How do you hold on to a surface where oily and charged groups sit side by side? This site, on a PPPDE domain-containing protein from Aspergillaceae, mixes aromatic rings and loop backbone with acidic side chains and a lysine. A binder has to cover the nonpolar parts while giving any charge it buries something in exchange for lost water.

Our binder is a nanobody of 115 residues. All the structures and effects on binding are computed, not measured, and the predictions may be mistaken.

Here is the target: MSIKVSILVFKGDPLDYTKYRHTALFFEFPNGSTCTMHVEGAAGFFEFKTIDNYNPERSRSLTNKLIVAVLQDHISEEAIRGVVSRTPVKNTRQDMDWNCQNWVGDALARMVNSGHLNAAQKASAIDRMTDACLDAVDE

And here is the starting nanobody: EVQLVESGGGLVQAGESLRLSCAASGSDIDRSPMGWYRQPPGKQREGVAAIYSIRNNIYAESVKGRFAISKANAKNTVYLQMNSLRPEDTAVYYCKVMADLENYWGQGTQVTVSS

Predicted structure:
Amino acid sequence: MSIKVSILVFKGDPLDYTKYRHTALFFEFPNGSTCTMHVEGAAGFFEFKTIDNYNPERSRSLTNKLIVAVLQDHISEEAIRGVVSRTPVKNTRQDMDWNCQNWVGDALARMVNSGHLNAAQKASAIDRMTDACLDAVDE
Amino acid sequence: EVQLVESGGGLVQAGESLRLSCAASGSDIDRSPMGWYRQPPGKQREGVAAIYSIRNNIYAESVKGRFAISKANAKNTVYLQMNSLRPEDTAVYYCKVMADLENYWGQGTQVTVSS
């Protein structure tokens, strides 16, 4: 059995704007455990965080769970954590428009460079994430 | 343990101003996006304003131009300046923060605007 990677998309709350919809990477491991990885914070103050065994079905703001890929059997949880956790977090004054959506894109690119995904899987996932974020209702 | 305490509510006349405060505790939330909701009598809770950075504030259309959200990082406090208040602004006002994909809310502060 193989690791499954998905993007979680959350509607903005209290106000739902495209740029401020939150996104995270969601990993389902063969042993039944899960790990959610994201950056959290205000612009300029993002921190990488993991949440073990987060249940997205309990969220009132979750709008989409977008399947990115089922990974090849040889790819380990440790390899995934190592690649994704080292994705840069951009908090300089030039980065004030950078956000969690950009981080997800950067993390997927690192997974492609490590051979975990191919470029088509990343491109499709980013397109679907972008479309999901464009569904924001308060702009 | 994230805790939020709203204050600054009260009874005012239409056209007057109030400033609400939301003091946050829990070190993980002092750098988080924060926002304000309100719940008018007999109605659903509705979004009012959110602050994502010092340059990125958003507002509900009904309060745009009258309300201003701001943040004092040194005090771990978010403010809602409410000007030109109207009777329809009467509500319990709640602040909110998101941490670890969970929402944390204060107990609320009552704002009553009489005509």

Numbering runs sequentially along each chain, without an antibody scheme. Every replacement is in the binder, and each step is compared with the best design so far, the working design.

## Step 1: Ser32 to Tyr

We begin in the first binding loop, CDR1, changing Ser32 to Tyr. The serine only grazes the target's Gly41 and Ala42.

Predicted binding is improved, and Tyr32 joins the working design. The ring reaches lightly toward the target's Glu40 and Lys49 as well, and the binder's Arg31 gains a salt bridge to target Glu47. The larger side chain may cover more surface and help position the loop.

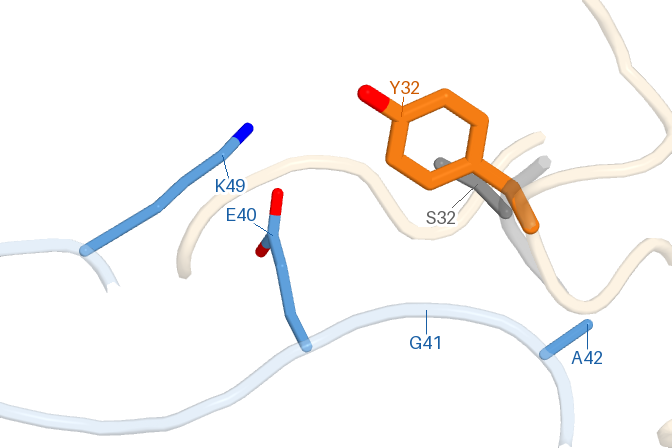
Ser32 to Tyr beside target Glu40, Gly41, Ala42 and Lys49, with the old side chain gray, the new one orange and target residues blue. Here and below, any dashes link polar atoms that lie close in one sampled model; the text counts only contacts that most of the models share.

## Step 2: Pro33 to Ser

Next door, we change Pro33 to Ser. The proline rests against the target's Gly41 and Ala42.

Predicted binding is reduced, so proline stays. Serine hardly reaches those residues, and it probably gives up both the ring's packing and its restraint on the backbone.

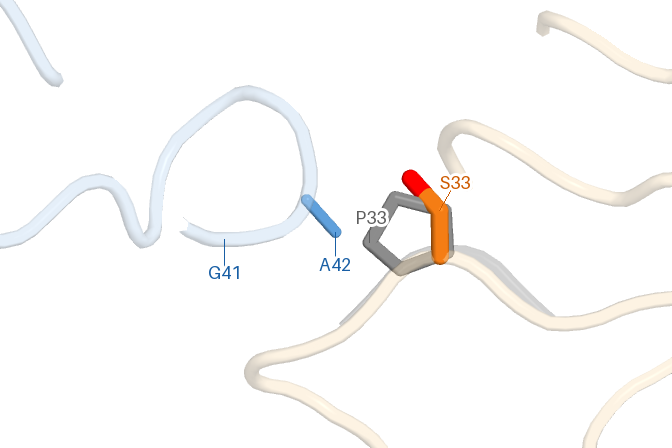
Pro33 to Ser, with target Gly41 and Ala42.

## Step 3: Arg31 to Lys

Now take Arg31 to Lys. The arginine lies against target Phe45, pairs with Glu47 and shares a backbone hydrogen bond with Ala42.

This leaves predicted binding essentially unchanged, and the working design keeps arginine. Lysine preserves the packing and the backbone bond but loses the salt bridge, suggesting that this ion pair contributes little.

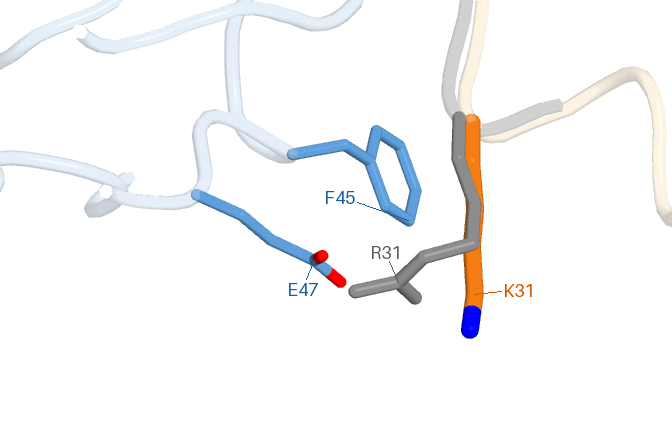
Arg31 to Lys, near target Phe45 and Glu47.

## Step 4: Positions 98, 99 and 100

In CDR3, we change Met98 to Arg, Ala99 to Ser and Asp100 to Asn. The methionine leans on target Asp13, and the alanine brushes Glu40. The aspartate pairs with target Lys49 and bonds through its backbone to Glu40, despite their like charges.

Predicted binding is about the same, and none of the three is kept. Arg98 forms a salt bridge with target Asp13, Ser99 stays marginal, and Tyr32 gains a hydrogen bond to target Lys49. Asn100 retains the backbone bond and meets target Ile51, but sheds both attraction and repulsion. Gains and losses may cancel.

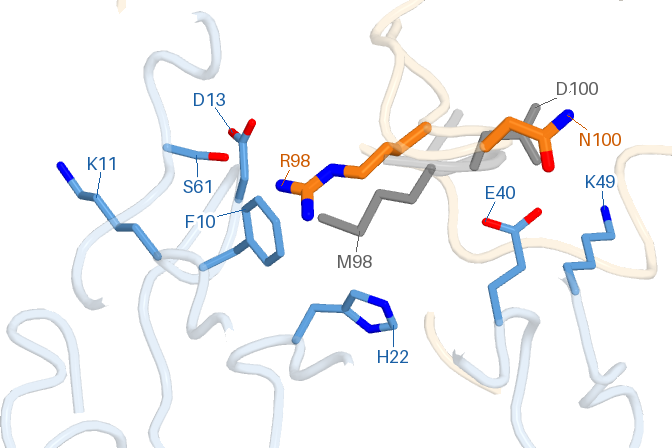
Met98 to Arg and Asp100 to Asn, among target residues including Asp13, Glu40 and Lys49.

## Step 5: Positions 30 and 103

We pair Asp30 to Glu with Asn103 to Asp. Both old residues sit at the fringe, the aspartate by target Ala42 and Phe45, the asparagine by Asp13.

The pair improves predicted binding, and both are carried forward. Glu30 settles against target Phe45, while Asp103 puts a negative charge near target Asp13. The extra packing may outweigh that repulsion, but we cannot separate the two replacements.

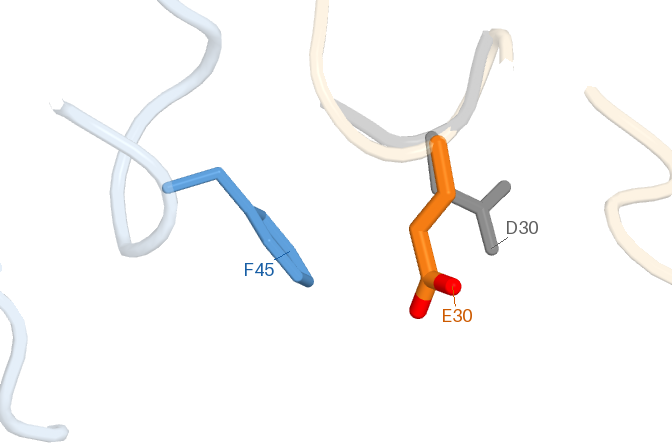
Asp30 to Glu, beside target Phe45.

## Step 6: Positions 33 and 50

Next come Pro33 to Leu and, in CDR2, Ala50 to Tyr. The proline sits on target Gly41 and Ala42, the alanine on Pro14.

Predicted binding is sharply reduced, and we keep neither. Leu33 still covers the same residues, but Tyr50 finds no lasting contact. Perhaps the ring cannot fit where a methyl group did, and losing proline's rigidity may add to the cost.

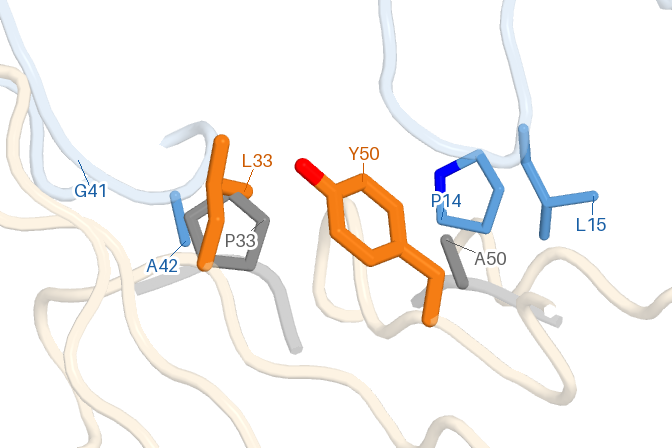
Pro33 to Leu and Ala50 to Tyr, with target Pro14, Leu15, Gly41 and Ala42.

## Step 7: Positions 31, 98 and 99

Here we combine Arg31 to Lys, Met98 to Arg and Ala99 to Ser. The arginine contacts target Ala42, Phe45 and Glu47, the methionine now rests on Pro14, and the alanine skims Glu40.

With these, predicted binding is improved, and all three enter the working design. Arg98 pairs with target Asp13 and hydrogen-bonds to Ser61. Lys31 loses only the salt bridge, Ser99 remains peripheral, and Tyr32 bonds to target Lys49. Unlike in step 4, the binder retains Asp100 and carries Glu30 and Asp103, a more acidic setting that may suit the new arginine.

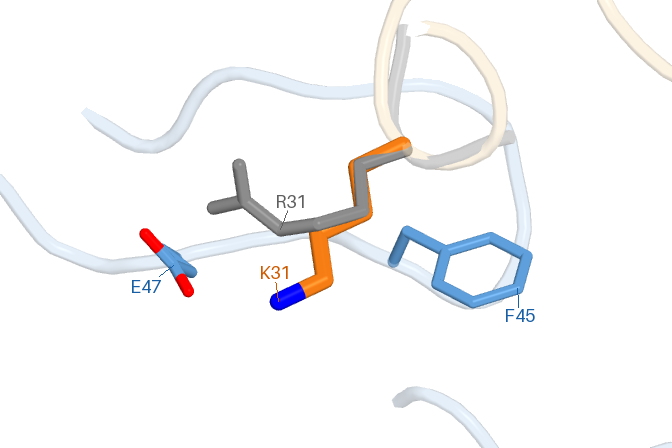
Arg31 to Lys, shown with target Phe45 and Glu47.

## Step 8: Positions 32 and 98

We change Tyr32 to Asn and Arg98 to Phe. The tyrosine bonds to target Lys49, the arginine to Asp13 and Ser61.

Predicted binding is greatly reduced, and the working design stands. Asn32 makes only glancing contacts, and Phe98 lies against target His22. The binder's Ser53 and Lys96 pick up contacts, but these apparently cannot make up for the lost polar bonds.

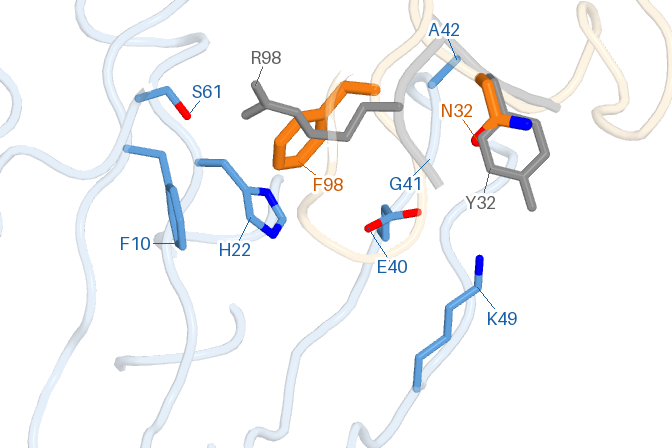
Tyr32 to Asn and Arg98 to Phe, among target residues including His22, Glu40, Lys49 and Ser61.

## Step 9: Positions 31, 35 and 98

Consider Lys31 to Asp, Gly35 to Ser and Arg98 to Val. The lysine contacts target Ala42 and Phe45, the glycine just reaches Pro14, and the arginine holds Asp13 and Ser61.

Together they reduce predicted binding and are set aside. Asp31 keeps the lysine's contacts and Ser35 presses on target Pro14, but Val98 scarcely meets target Asp13. Losing the arginine's bonds is a likely contributor.

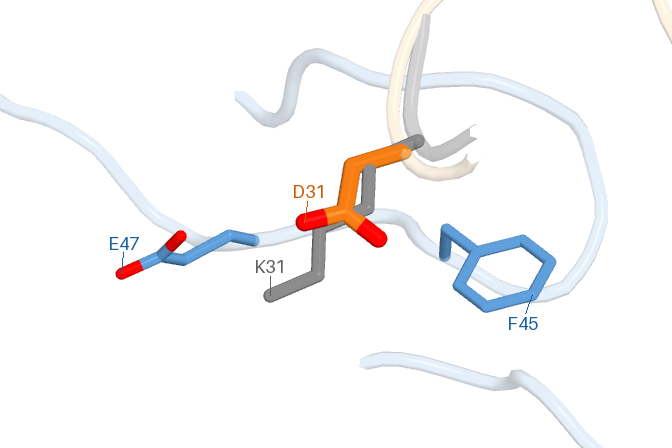
Lys31 to Asp, near target Phe45 and Glu47.

## Step 10: Positions 50, 52 and 101

Now we try Ala50 to Ser, Tyr52 to Leu and Leu101 to Val. The alanine touches target Pro14 and the tyrosine Tyr20, while the leucine nestles among Phe10, His38, Ile51 and Tyr54.

Predicted binding is reduced by a wide margin, and nothing is kept. The nanobody can no longer be placed reliably on the target, so we have no new contacts to interpret. Disturbing three packing sites at once may remove too much support.

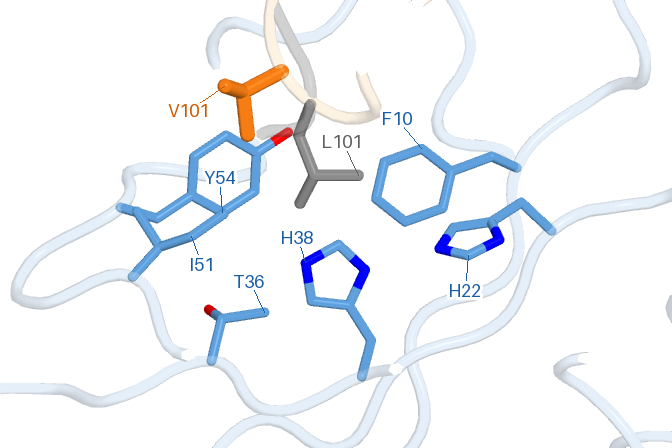
Leu101 to Val, with target residues including Phe10, His38, Ile51 and Tyr54.

## Step 11: Positions 31 and 32

Back in CDR1, we change Lys31 to Gly and Tyr32 to Leu. The lysine lies along target Phe45 with its backbone bonded to Ala42, and the tyrosine bonds to Lys49.

The result is a large reduction in predicted binding, so both are dropped. Gly31 keeps the backbone bond but has no side chain to pack. Leu32 sets a nonpolar group against target Glu40 and offers no hydroxyl to Lys49. Either loss could matter.

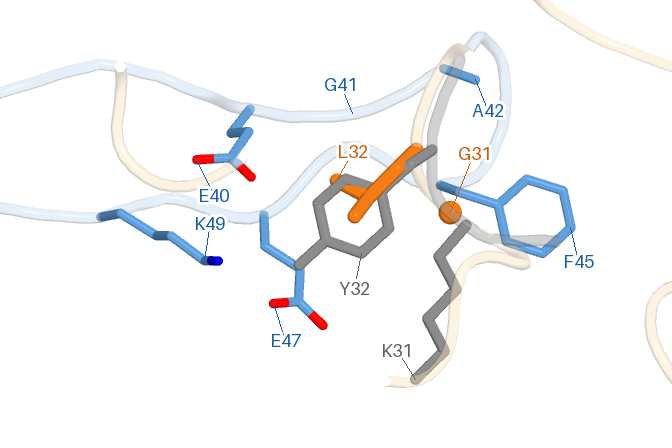
Lys31 to Gly and Tyr32 to Leu, by target residues including Glu40, Ala42, Phe45 and Lys49.

## Step 12: Positions 52, 99 and 100

This step brings Tyr52 to Ser, Ser99 to Arg and Asp100 to Glu. The tyrosine rests on target Tyr20, the serine grazes Glu40 and Lys49, and the aspartate engages Glu40, Lys49 and Ile51.

Predicted binding is strongly reduced, and the working design stays. Ser52 loses the aromatic packing, and Glu100 keeps the polar contacts but leaves target Ile51. Arg99 brings positive charge near target Lys49, which loses its bond to the binder's Tyr32. Lost packing and repulsion plausibly both contribute.

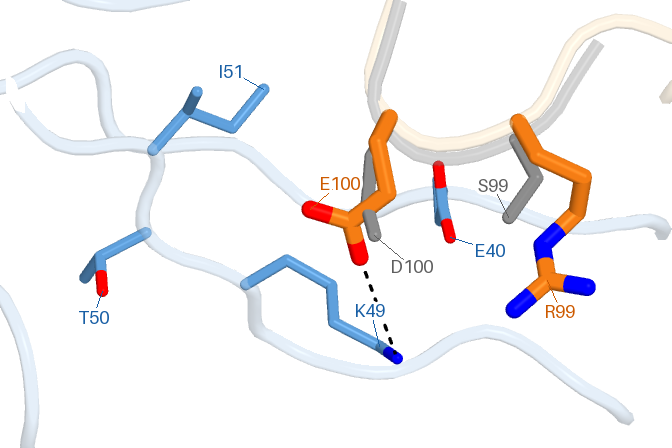
Ser99 to Arg and Asp100 to Glu, with target Glu40, Lys49, Thr50 and Ile51.

## Step 13: Arg98 to Tyr

We change just Arg98 to Tyr. The arginine's partners are target Asp13 and Ser61.

Predicted binding is greatly reduced, so arginine remains. Tyr98 only brushes target His22. Despite added contacts from the binder's Lys96 and Ser99, a neutral ring seems a poor substitute for a positive charge here.

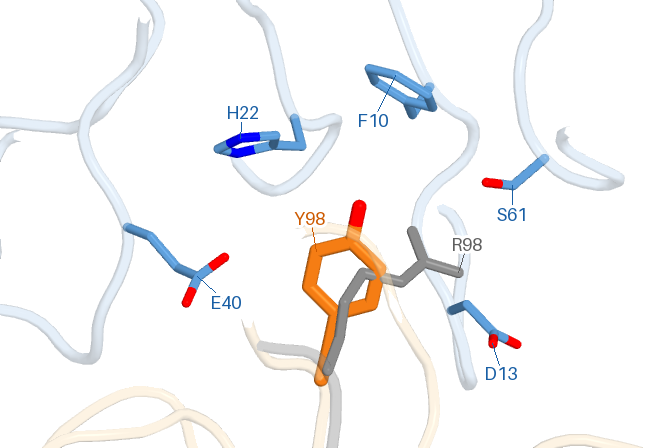
Arg98 to Tyr, among target residues including Asp13, His22 and Ser61.

## Step 14: Arg98 to Met

What about Arg98 to Met? This restores the starting residue where the arginine meets target Asp13 and Ser61.

The reversal reduces predicted binding steeply and is not kept. Met98 rests on target Pro14 without either polar bond. The binder's Asp100 gains contact with target His22, and both Asp100 and Tyr32 let go of target Lys49. In this setting, arginine may organize its neighbors besides making its own bonds.

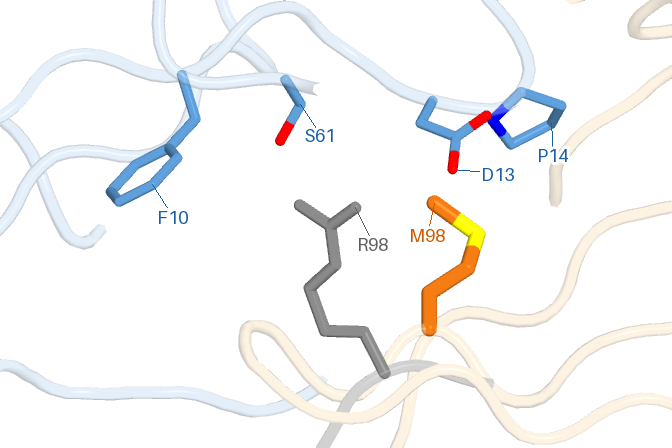
Arg98 to Met, with target Phe10, Asp13, Pro14 and Ser61.

## Step 15: Positions 31, 33 and 101

We combine Lys31 to Asn, Pro33 to Ile and Leu101 to Met. The lysine contacts target Ala42 and Phe45, the proline Gly41 and Ala42, and the leucine the cluster around Phe10.

Predicted binding is much reduced, and none is adopted. Ile33 and Met101 keep the old partners, but Asn31 leaves target Phe45, and the hydrogen bonds to target Lys49 and Ser61 disappear. The loops may sit differently, though the contacts do not single out a cause.

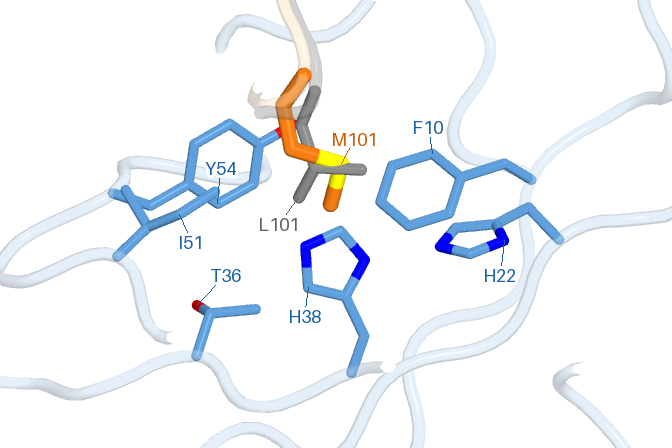
Leu101 to Met, with target residues including Phe10, His38, Ile51 and Tyr54.

## What this target asks of a binder

The best design overall comes from step 7. It carries Asp30 to Glu, Arg31 to Lys, Ser32 to Tyr, Met98 to Arg, Ala99 to Ser and Asn103 to Asp. Its predicted binding is greatly improved over the start, and its interface is modelled with confidence.

Here is its sequence: EVQLVESGGGLVQAGESLRLSCAASGSDIEKYPMGWYRQPPGKQREGVAAIYSIRNNIYAESVKGRFAISKANAKNTVYLQMNSLRPEDTAVYYCKVRSDLEDYWGQGTQVTVSS

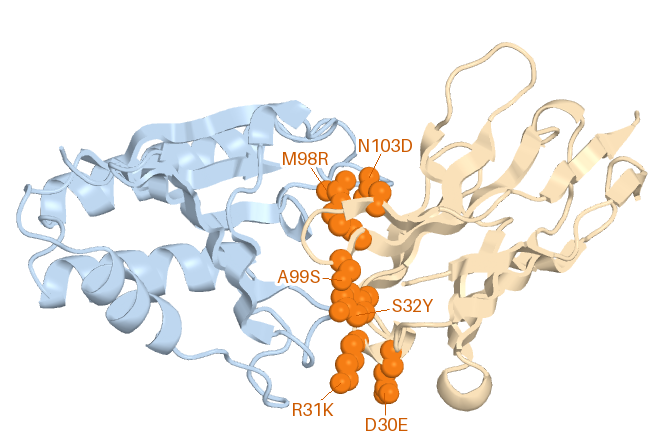
The whole final complex, with the target pale blue, the binder pale orange and side chains that differ from the start as orange spheres.

The predictions favor polar partners for the target's charges. Its Asp13 is met by the binder's Tyr37, Lys96 and Arg98, and the case for that arginine is the clearest. Its Lys49 is met by the binder's Tyr32 and acidic Asp100.

Around these, the models favor close packing. The binder needs proline at 33 and appears suited by long side chains at 30 and 31 against target Phe45. Small Ala50, aromatic Tyr52 and nonpolar Leu101 also look worth keeping, although they are only ever changed in groups. Ile58, never varied, covers target Leu15, Tyr17 and Tyr20.

The predictions argue against neutral residues at binder position 98 and serine at 33, and more tentatively against bulk at 50, positive charge at 99, or trimming several packing side chains at once.